# Swaps in a minibinder against a uracil-DNA glycosylase-like protein

The target is a uracil-DNA glycosylase-like domain-containing protein.

Target sequence: MSFEPVYNEHSRALILGTWPSPKSREMAFYYGHPQNRFWPMMAALTGEPVPAREDIEAKKQIILRHGLALWDTLERCTITGAADASIKDAVPNDIAALLAKAPIEAVFCNGATAYRIYTKYLQPVSGIAAVKLPSTSPANAACRPEKLREIWGAALLPWINK

Starting binder: SDEDENEREFKRLMRKLRKSLRFLARLKREGRDEYMRIFFESFIEFLIRMMRLLRRNRGDSDALRRLRRKYRRYERRFTRLMKRHEKKNN

The two are predicted to dock like this:
Amino acid sequence: MSFEPVYNEHSRALILGTWPSPKSREMAFYYGHPQNRFWPMMAALTGEPVPAREDIEAKKQIILRHGLALWDTLERCTITGAADASIKDAVPNDIAALLAKAPIEAVFCNGATAYRIYTKYLQPVSGIAAVKLPSTSPANAACRPEKLREIWGAALLPWINK
Amino acid sequence: SDEDENEREFKRLMRKLRKSLRFLARLKREGRDEYMRIFFESFIEFLIRMMRLLRRNRGDSDALRRLRRKYRRYERRFTRLMKRHEKKNN
């Protein structure tokens, strides 16, 4: 099962991953792998302090204070291997339910798999084309933290409230 | 009138969209400058959203005011990036 979405009535830009990694499940929140660049990057983009690893509330506030929302594309799936290509029996999250509760105007996908799933299953429901962003996962080693921050900022900064 | 102003704004946005689409197509052919490609992908989707709102929400000023503020943030970045690109290629 995916995590609950993080959103409020001011959330206008939605950030989507694919599915919680095993480490994120262990940490009970999005992007929990110690080497995932998401939280340090978001702290830099929003001007917030980097949240402590276990500080779920600080992480939520980075999203909520800045007009953002956070979720994943899949509610459930079957994974038979380590790669995203092994995903089977995918059940997309109900994006219509989120759109009914948050005024989402833009969608940004963290990585190619999230983008592919969003485009195929969620975009027909939302009517909003997503921007594909380079994965913050440590598996995307070729994209260094500074480069991730620059690229994500190019797309996301107009949507970040100050 | 509000309807005439929205139509003029829509036409201005359409011109920006066409320019952005042409530039993005060039960037994709070159296969470089991921920063610029991502910026223009984000801006293009924003422009499309704003244009749809102008067509559908005649007289709805709150949503349009929010999008106009975001447009100004994009447009400032657009101007800087176009100047930098011209300098780099000269």

Every structure and effect reported here is a computational prediction, not a measurement.

## Round 1: Tyr35Ala + Ile38Thr

The starting binder is the first parent. On its helix 2, Tyr35 rests against target Glu150, Ile151 and Ala154, and Ile38 against target Leu133, Ile151 and Ala155. Predicted affinity falls sharply, and no reliable bound arrangement emerges. Shrinking both side chains together probably removes more nonpolar contact than this parent can spare.

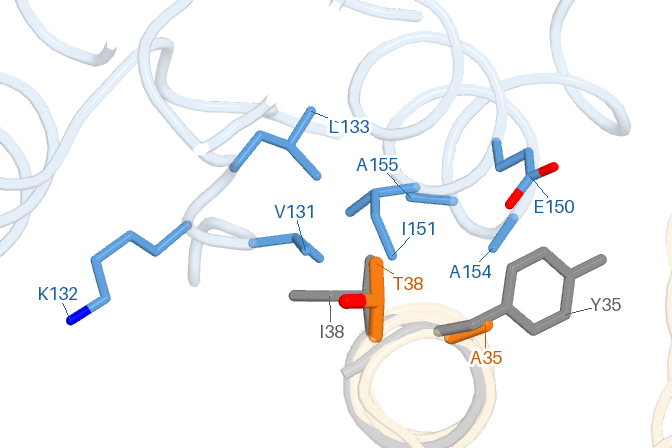
Tyr35Ala + Ile38Thr overlaid on the parent's pose, with old side chains gray, new ones orange, and target residues including Leu133, Ile151 and Ala154 blue. In every panel, a dashed line is a polar contact in that particular model; only those that persist from model to model count as bonds in the text.

## Round 2: Glu34Asp + Arg49Leu + Arg52Met

Binder Glu34 touches target Ile151, Arg49 lies against target Glu105, and Arg52 hydrogen-bonds to the backbone of target Gly127. The variant comes out far behind in the prediction, with its placement uncertain. Leucine and methionine cannot reproduce arginine's polar interactions, a plausible cost, though no swap is isolated.

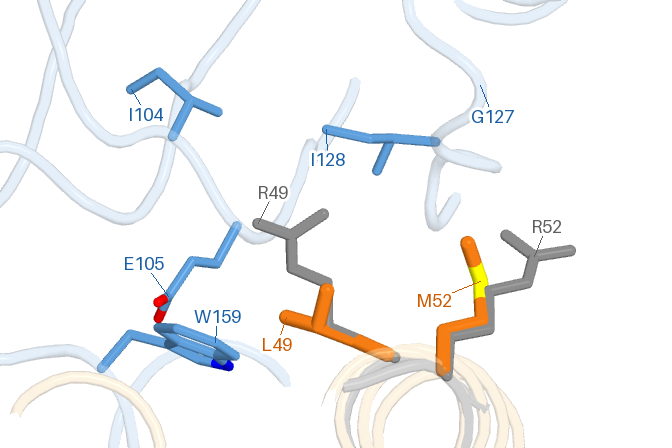
Arg49Leu + Arg52Met on the parent's pose, near target Glu105, Gly127 and Ile128.

## Round 3: Arg49Glu + Lys70Arg

Binder Arg49 meets target Glu105, while Lys70, on helix 3, leans on target Trp159. The calculation strongly disfavors the pair and finds no convincing complex. Placing one glutamate beside another suggests charge repulsion, although the bulkier Arg70 may also contribute.

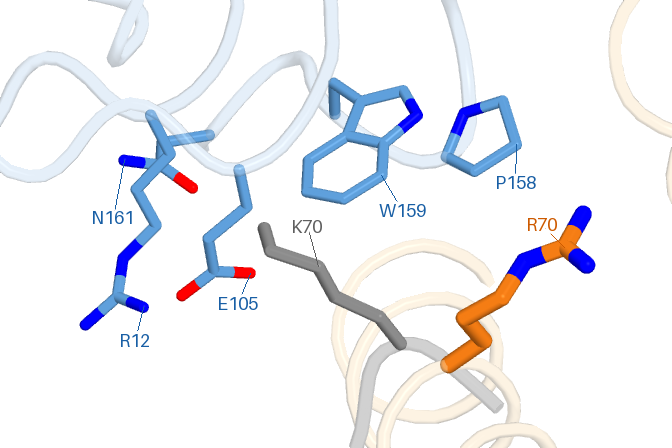
Lys70Arg with target Arg12, Pro158 and Trp159.

## Round 4: Ile38Val + Phe46Ser + Lys70Ser

Binder Ile38 covers target Leu133, Ile151 and Ala155, and binder Phe46 and Lys70 both contact target Trp159. The swaps are predicted to diminish binding greatly. New contacts cannot be assigned, but all three side chains shrink, probably leaving two nonpolar patches poorly covered.

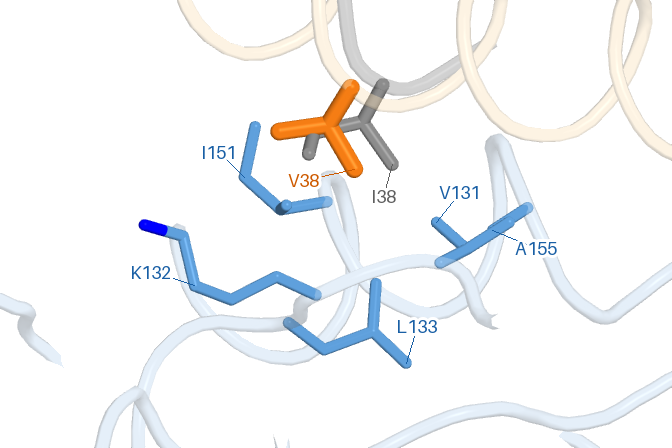
Ile38Val on the parent's pose, facing target Leu133, Ile151 and Ala155.

## Round 5: Glu34Lys + Lys70Gln

In the parent, Glu34 sits against target Ile151 and Lys70 against target Trp159. This combination is computed to be highly unfavorable. There is no dependable bound structure to explain why, and the charge reversal at 34 cannot be separated from the change at 70.

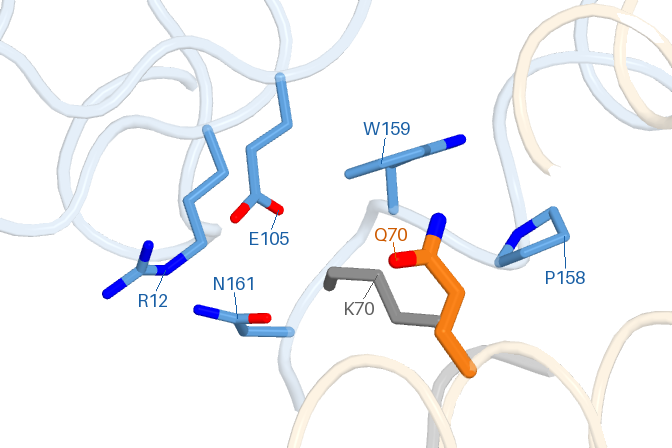
Lys70Gln on the parent's pose, near target Pro158 and Trp159.

## Round 6: Ala63Arg + Lys70Ala

On binder helix 3, Ala63 has no consistent partner and Lys70 lies on target Trp159. Predicted affinity rises, and the variant becomes the parent.

Arg63 forms a salt bridge with target Glu105, and the small Ala70 still touches Trp159. Binder Leu67 now reaches Glu105 too, while binder Arg49 shifts its packing to target Ile128. The added charge pair is a likely benefit, and alanine may fit more easily against the tryptophan ring, but the two effects are not separated.

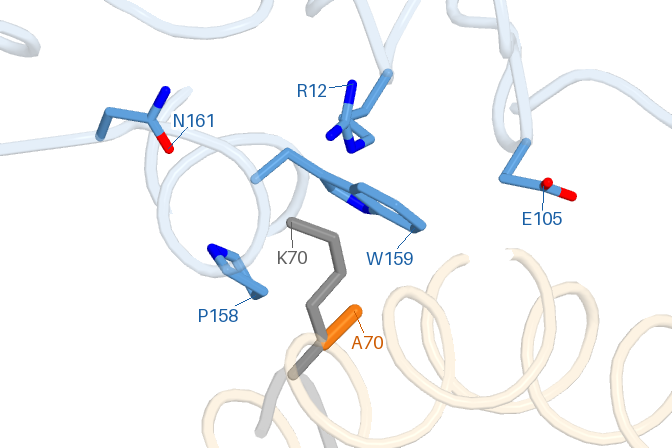
Lys70Ala with target Glu105, Pro158 and Trp159.

## Round 7: Glu45Asp + Arg66Tyr

Binder Glu45 grazes target Ala129. Binder Arg66 contacts target Arg12 and Pro103 and pairs with the charge of Glu105. Predicted affinity holds about level, so the parent stays. Asp45 brushes the target strand from Ala129 to Val131, and Tyr66 lies against target Arg12 and Trp159. New aromatic packing may offset the lost salt bridge.

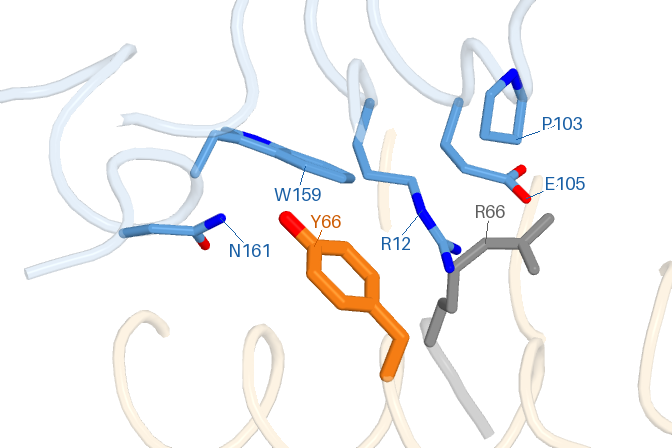
Arg66Tyr among target Arg12, Pro103, Glu105 and Trp159.

## Round 8: Arg49His + Leu67Trp

Both binder residues engage target Glu105, Arg49 through a salt bridge and Leu67 through packing. The pair is heavily disfavored by the calculation, which cannot settle on a placement. Histidine is shorter and mostly neutral, so it probably loses the bridge, and tryptophan may crowd the site.

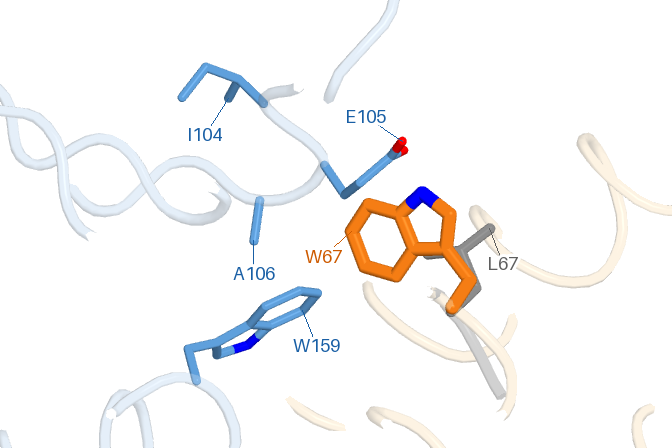
Leu67Trp on the parent's pose, near target Glu105 and Trp159.

## Round 9: Phe39Met + Arg66His + Leu67Phe

Binder Phe39 skims target Ala154. Binder Arg66 and Leu67 both meet target Glu105, with Arg66 also touching target Arg12 and Pro103. Predicted affinity drops steeply, leaving no trustworthy contacts to read. As in round 8, an aromatic ring at 67 accompanies the loss of an arginine, so crowding and lost charge both remain possible causes.

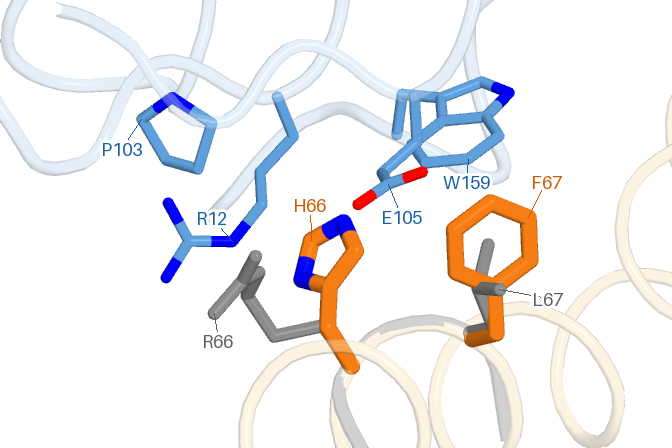
Arg66His + Leu67Phe on the parent's pose, with target Arg12, Pro103, Glu105 and Trp159.

## Round 10: Glu34Asp + Arg73Phe

Binder Glu34 rests on target Ile151, and Arg73 hydrogen-bonds to the target backbone at Pro158 and Ile160. The variant comes out behind in the prediction. The shorter Asp34 hardly reaches Ile151, while Phe73 lies against target Leu157 and Pro158 without hydrogen bonds. The ring's packing apparently does not repay these losses.

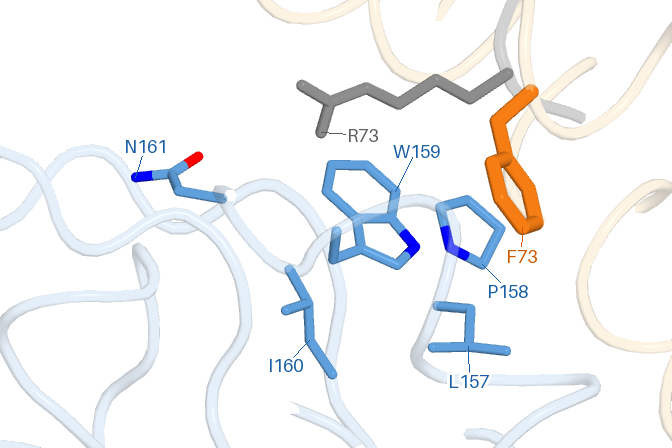
Arg73Phe beside target Leu157, Pro158 and Ile160.

## Round 11: Tyr35Ala + Arg77Ala

Binder Tyr35 now contacts target Glu150 and Ala154, whereas Arg77 has no lasting contact. The swaps are computed to be favorable and are carried forward. Ala35 sits against target Glu150 and Ile151, and binder Arg66 and Arg69 draw away from target Arg12, perhaps easing repulsion. Tyr35Ala also appears in round 1, so its effect seems to depend on the parent and the accompanying swap.

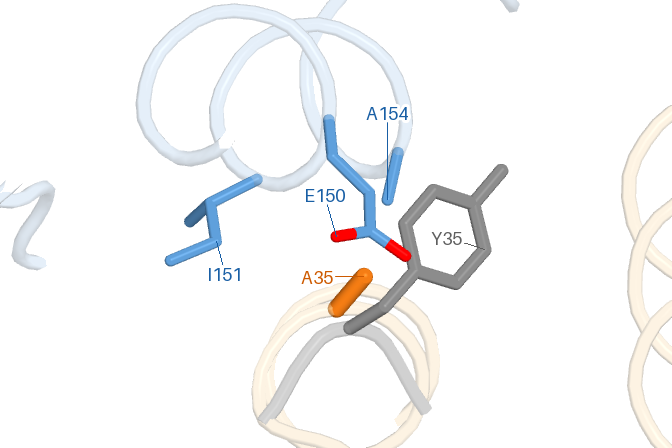
Tyr35Ala facing target Glu150, Ile151 and Ala154.

## Round 12: Ala35Ile + Ile38Thr + Arg73Asn

Binder Ala35 touches target Glu150 and Ile151, and Ile38 touches target Ile151 and Ala155. Binder Arg73 lies on target Pro158 and bonds to the Ile160 backbone, close to the target's positive Arg12. The trio comes out ahead in the prediction and becomes the parent.

Ile35 contacts Glu150, Thr38 keeps Ile151, and Asn73 hydrogen-bonds to the Pro158 backbone. Binder Ser42 regains packing and a backbone hydrogen bond at target Ala155. Neutral asparagine plausibly holds the loop without repelling Arg12. Unlike in round 1, Thr38 has a sizeable neighbor at 35, which may compensate for its smaller bulk.

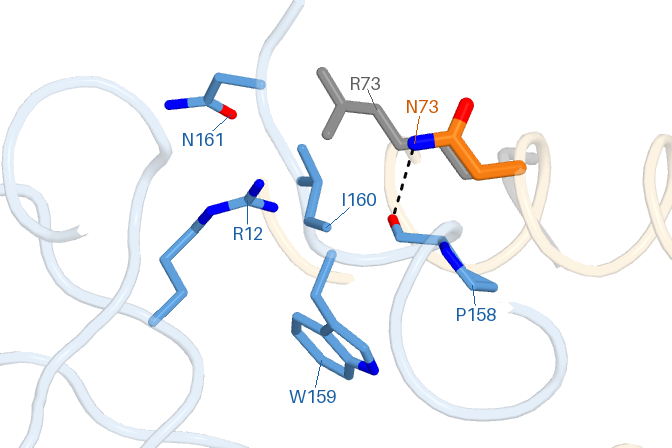
Arg73Asn with target Arg12, Pro158 and Ile160.

## Round 13: Glu41Gln + Glu45Asp

Both binder glutamates lightly touch target Val131, and Glu45 also grazes target Ala129. The calculation is essentially indifferent, and the parent is retained. Gln41 has no stable partner and Asp45 only skims the strand, suggesting that these edge positions contribute little.

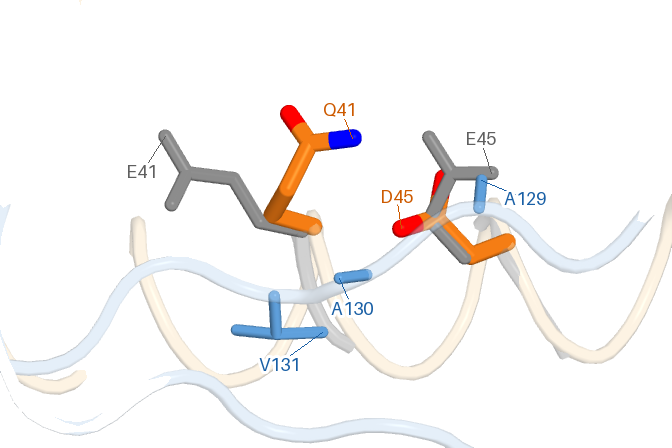
Glu41Gln + Glu45Asp along target Ala129, Ala130 and Val131.

## Round 14: Phe46Ile + Leu53Met

Binder Phe46 presses against target Trp159, while Leu53 just reaches target Glu105. A large fall in predicted affinity follows. Ile46 still touches Trp159, but Met53 makes no regular contact. Binder Phe39 also loses its packing on target Ala154, and Ser42 its hydrogen bond to target Ala155. The flat ring at 46 may seat helix 2 in a way that branched isoleucine cannot, though Met53 could share the blame.

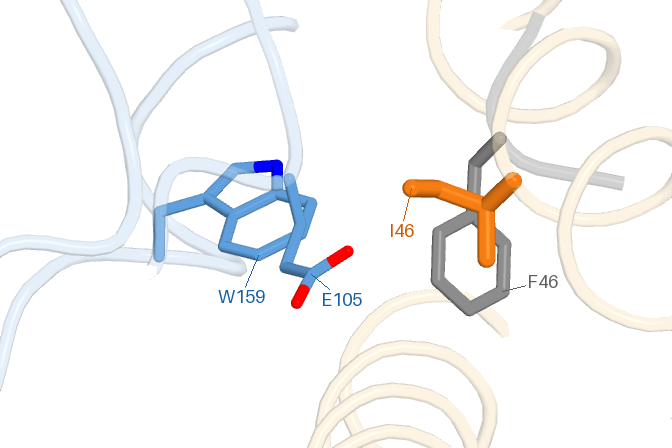
Phe46Ile with target Glu105 and Trp159.

## Round 15: Arg37Gln + Tyr74Phe

Binder Arg37 has no persistent contact. Binder Tyr74 lies against target Pro158 and Trp159, hydrogen-bonding to the latter. Predicted binding is about unchanged, and neither swap is kept. Gln37 stays unengaged, Phe74 preserves the packing, and binder Arg49 gains a hydrogen bond to the backbone of target Ile104. The ring at 74 seems to matter more than its hydroxyl.

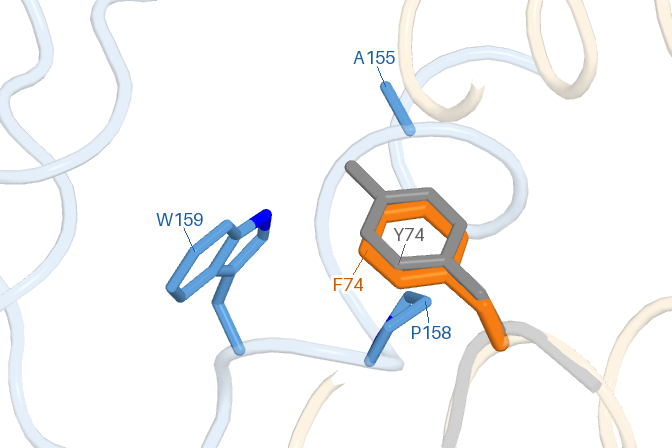
Tyr74Phe near target Ala155, Pro158 and Trp159.

## Round 16: Leu53Val + Met82Val

Binder Leu53 makes glancing contact with target Glu105, and Met82 has no steady partner. The calculation favors the pair, making this the parent. Val53 still only grazes Glu105 and Val82 remains unengaged, so the contacts do not explain the gain.

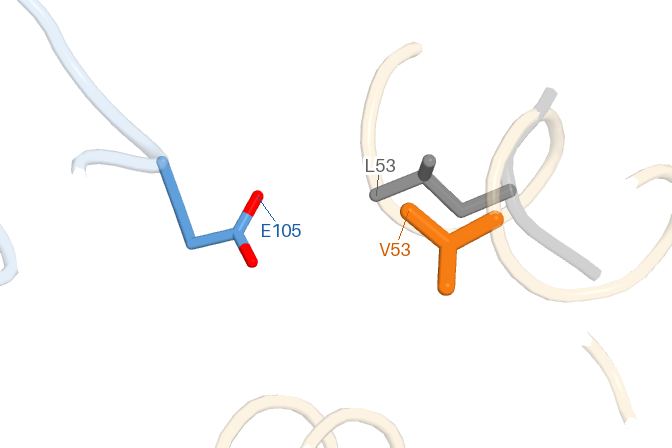
Leu53Val beside target Glu105.

## Round 17: Glu45Ala + Tyr71Phe

Binder Glu45 now rests on target Ala129, while Tyr71 lacks a consistent target contact. The prediction is roughly a tie, so the parent stands. Ala45 brushes target Ala129 and Val131, and Phe71 gains no partner. Together with the aspartate variants, this suggests that position 45 needs neither length nor charge.

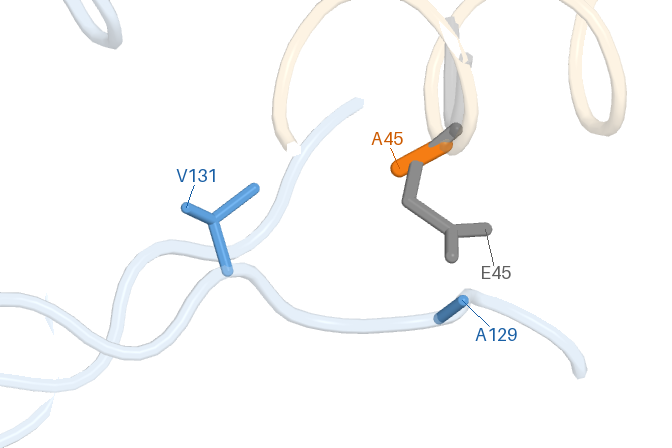
Glu45Ala near target Ala129 and Val131.

## Round 18: Arg63Ser + Ala77Ser

Binder Arg63 forms a salt bridge with target Glu105, and Ala77 lightly touches target Pro158. The swaps are predicted to diminish binding severely and are dropped. The binder adopts a different pose, with Ser63 unpaired and Ser77 against target Ile128 and Ala129, bonding to the latter's backbone. Losing the salt bridge may release an anchor, although Ser77 could also encourage the move.

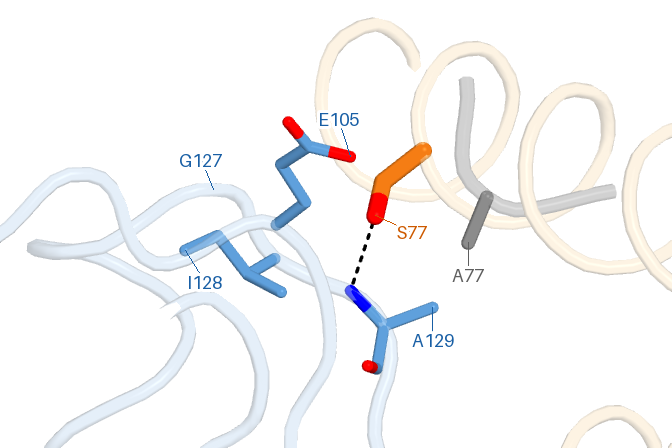
Ala77Ser with target Ile128 and Ala129, the parent overlaid on the variant's pose.

## What the predictions favor

The best design is the round 16 variant, far ahead of the start in predicted affinity. It carries Tyr35Ile + Ile38Thr + Leu53Val + Ala63Arg + Lys70Ala + Arg73Asn + Arg77Ala + Met82Val.

Final binder: SDEDENEREFKRLMRKLRKSLRFLARLKREGRDEIMRTFFESFIEFLIRMMRVLRRNRGDSDRLRRLRRAYRNYERAFTRLVKRHEKKNN

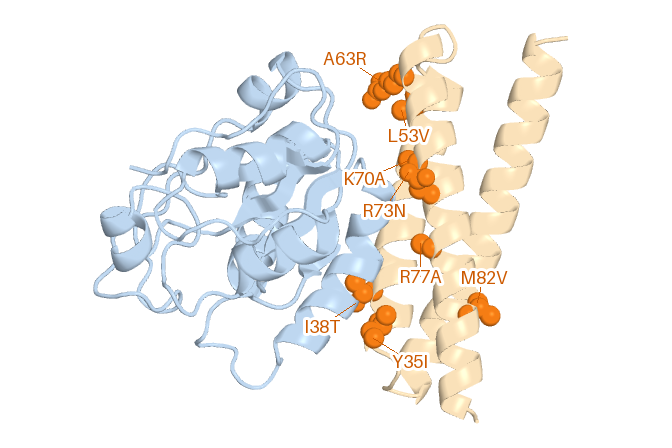
The whole final complex, with the target pale blue, the binder pale orange, and side chains that differ from the start as orange spheres.

The predictions favor nonpolar cover around target Trp159, supplied by binder Phe46, a small Ala70, and tyrosine or phenylalanine at 74. They also favor arginines at binder positions 49 and 63 to pair with target Glu105, with Leu67 alongside. Binder Ser42, Arg52 and Asn73 donate hydrogen bonds to the target backbone at Ala155, Gly127 and Pro158, respectively.

Along the target helix from Glu150 to Ala154, the favored design packs with Glu34, Ile35, Thr38 and Phe39, and needs no aromatic ring at 35. Binder positions 37, 41, 45 and 71 appear tolerant of the swaps tried.

The calculations disfavor variants that remove Arg49 or Arg63, replace the ring at 46, put a bulky aromatic at 67, or trade the hydrogen-bond donor at 73 for phenylalanine. Every variant that alters Glu34 also falls behind, as does shrinking 35 and 38 together in the starting binder. Because all the swaps come in combinations, each single-position preference remains an inference.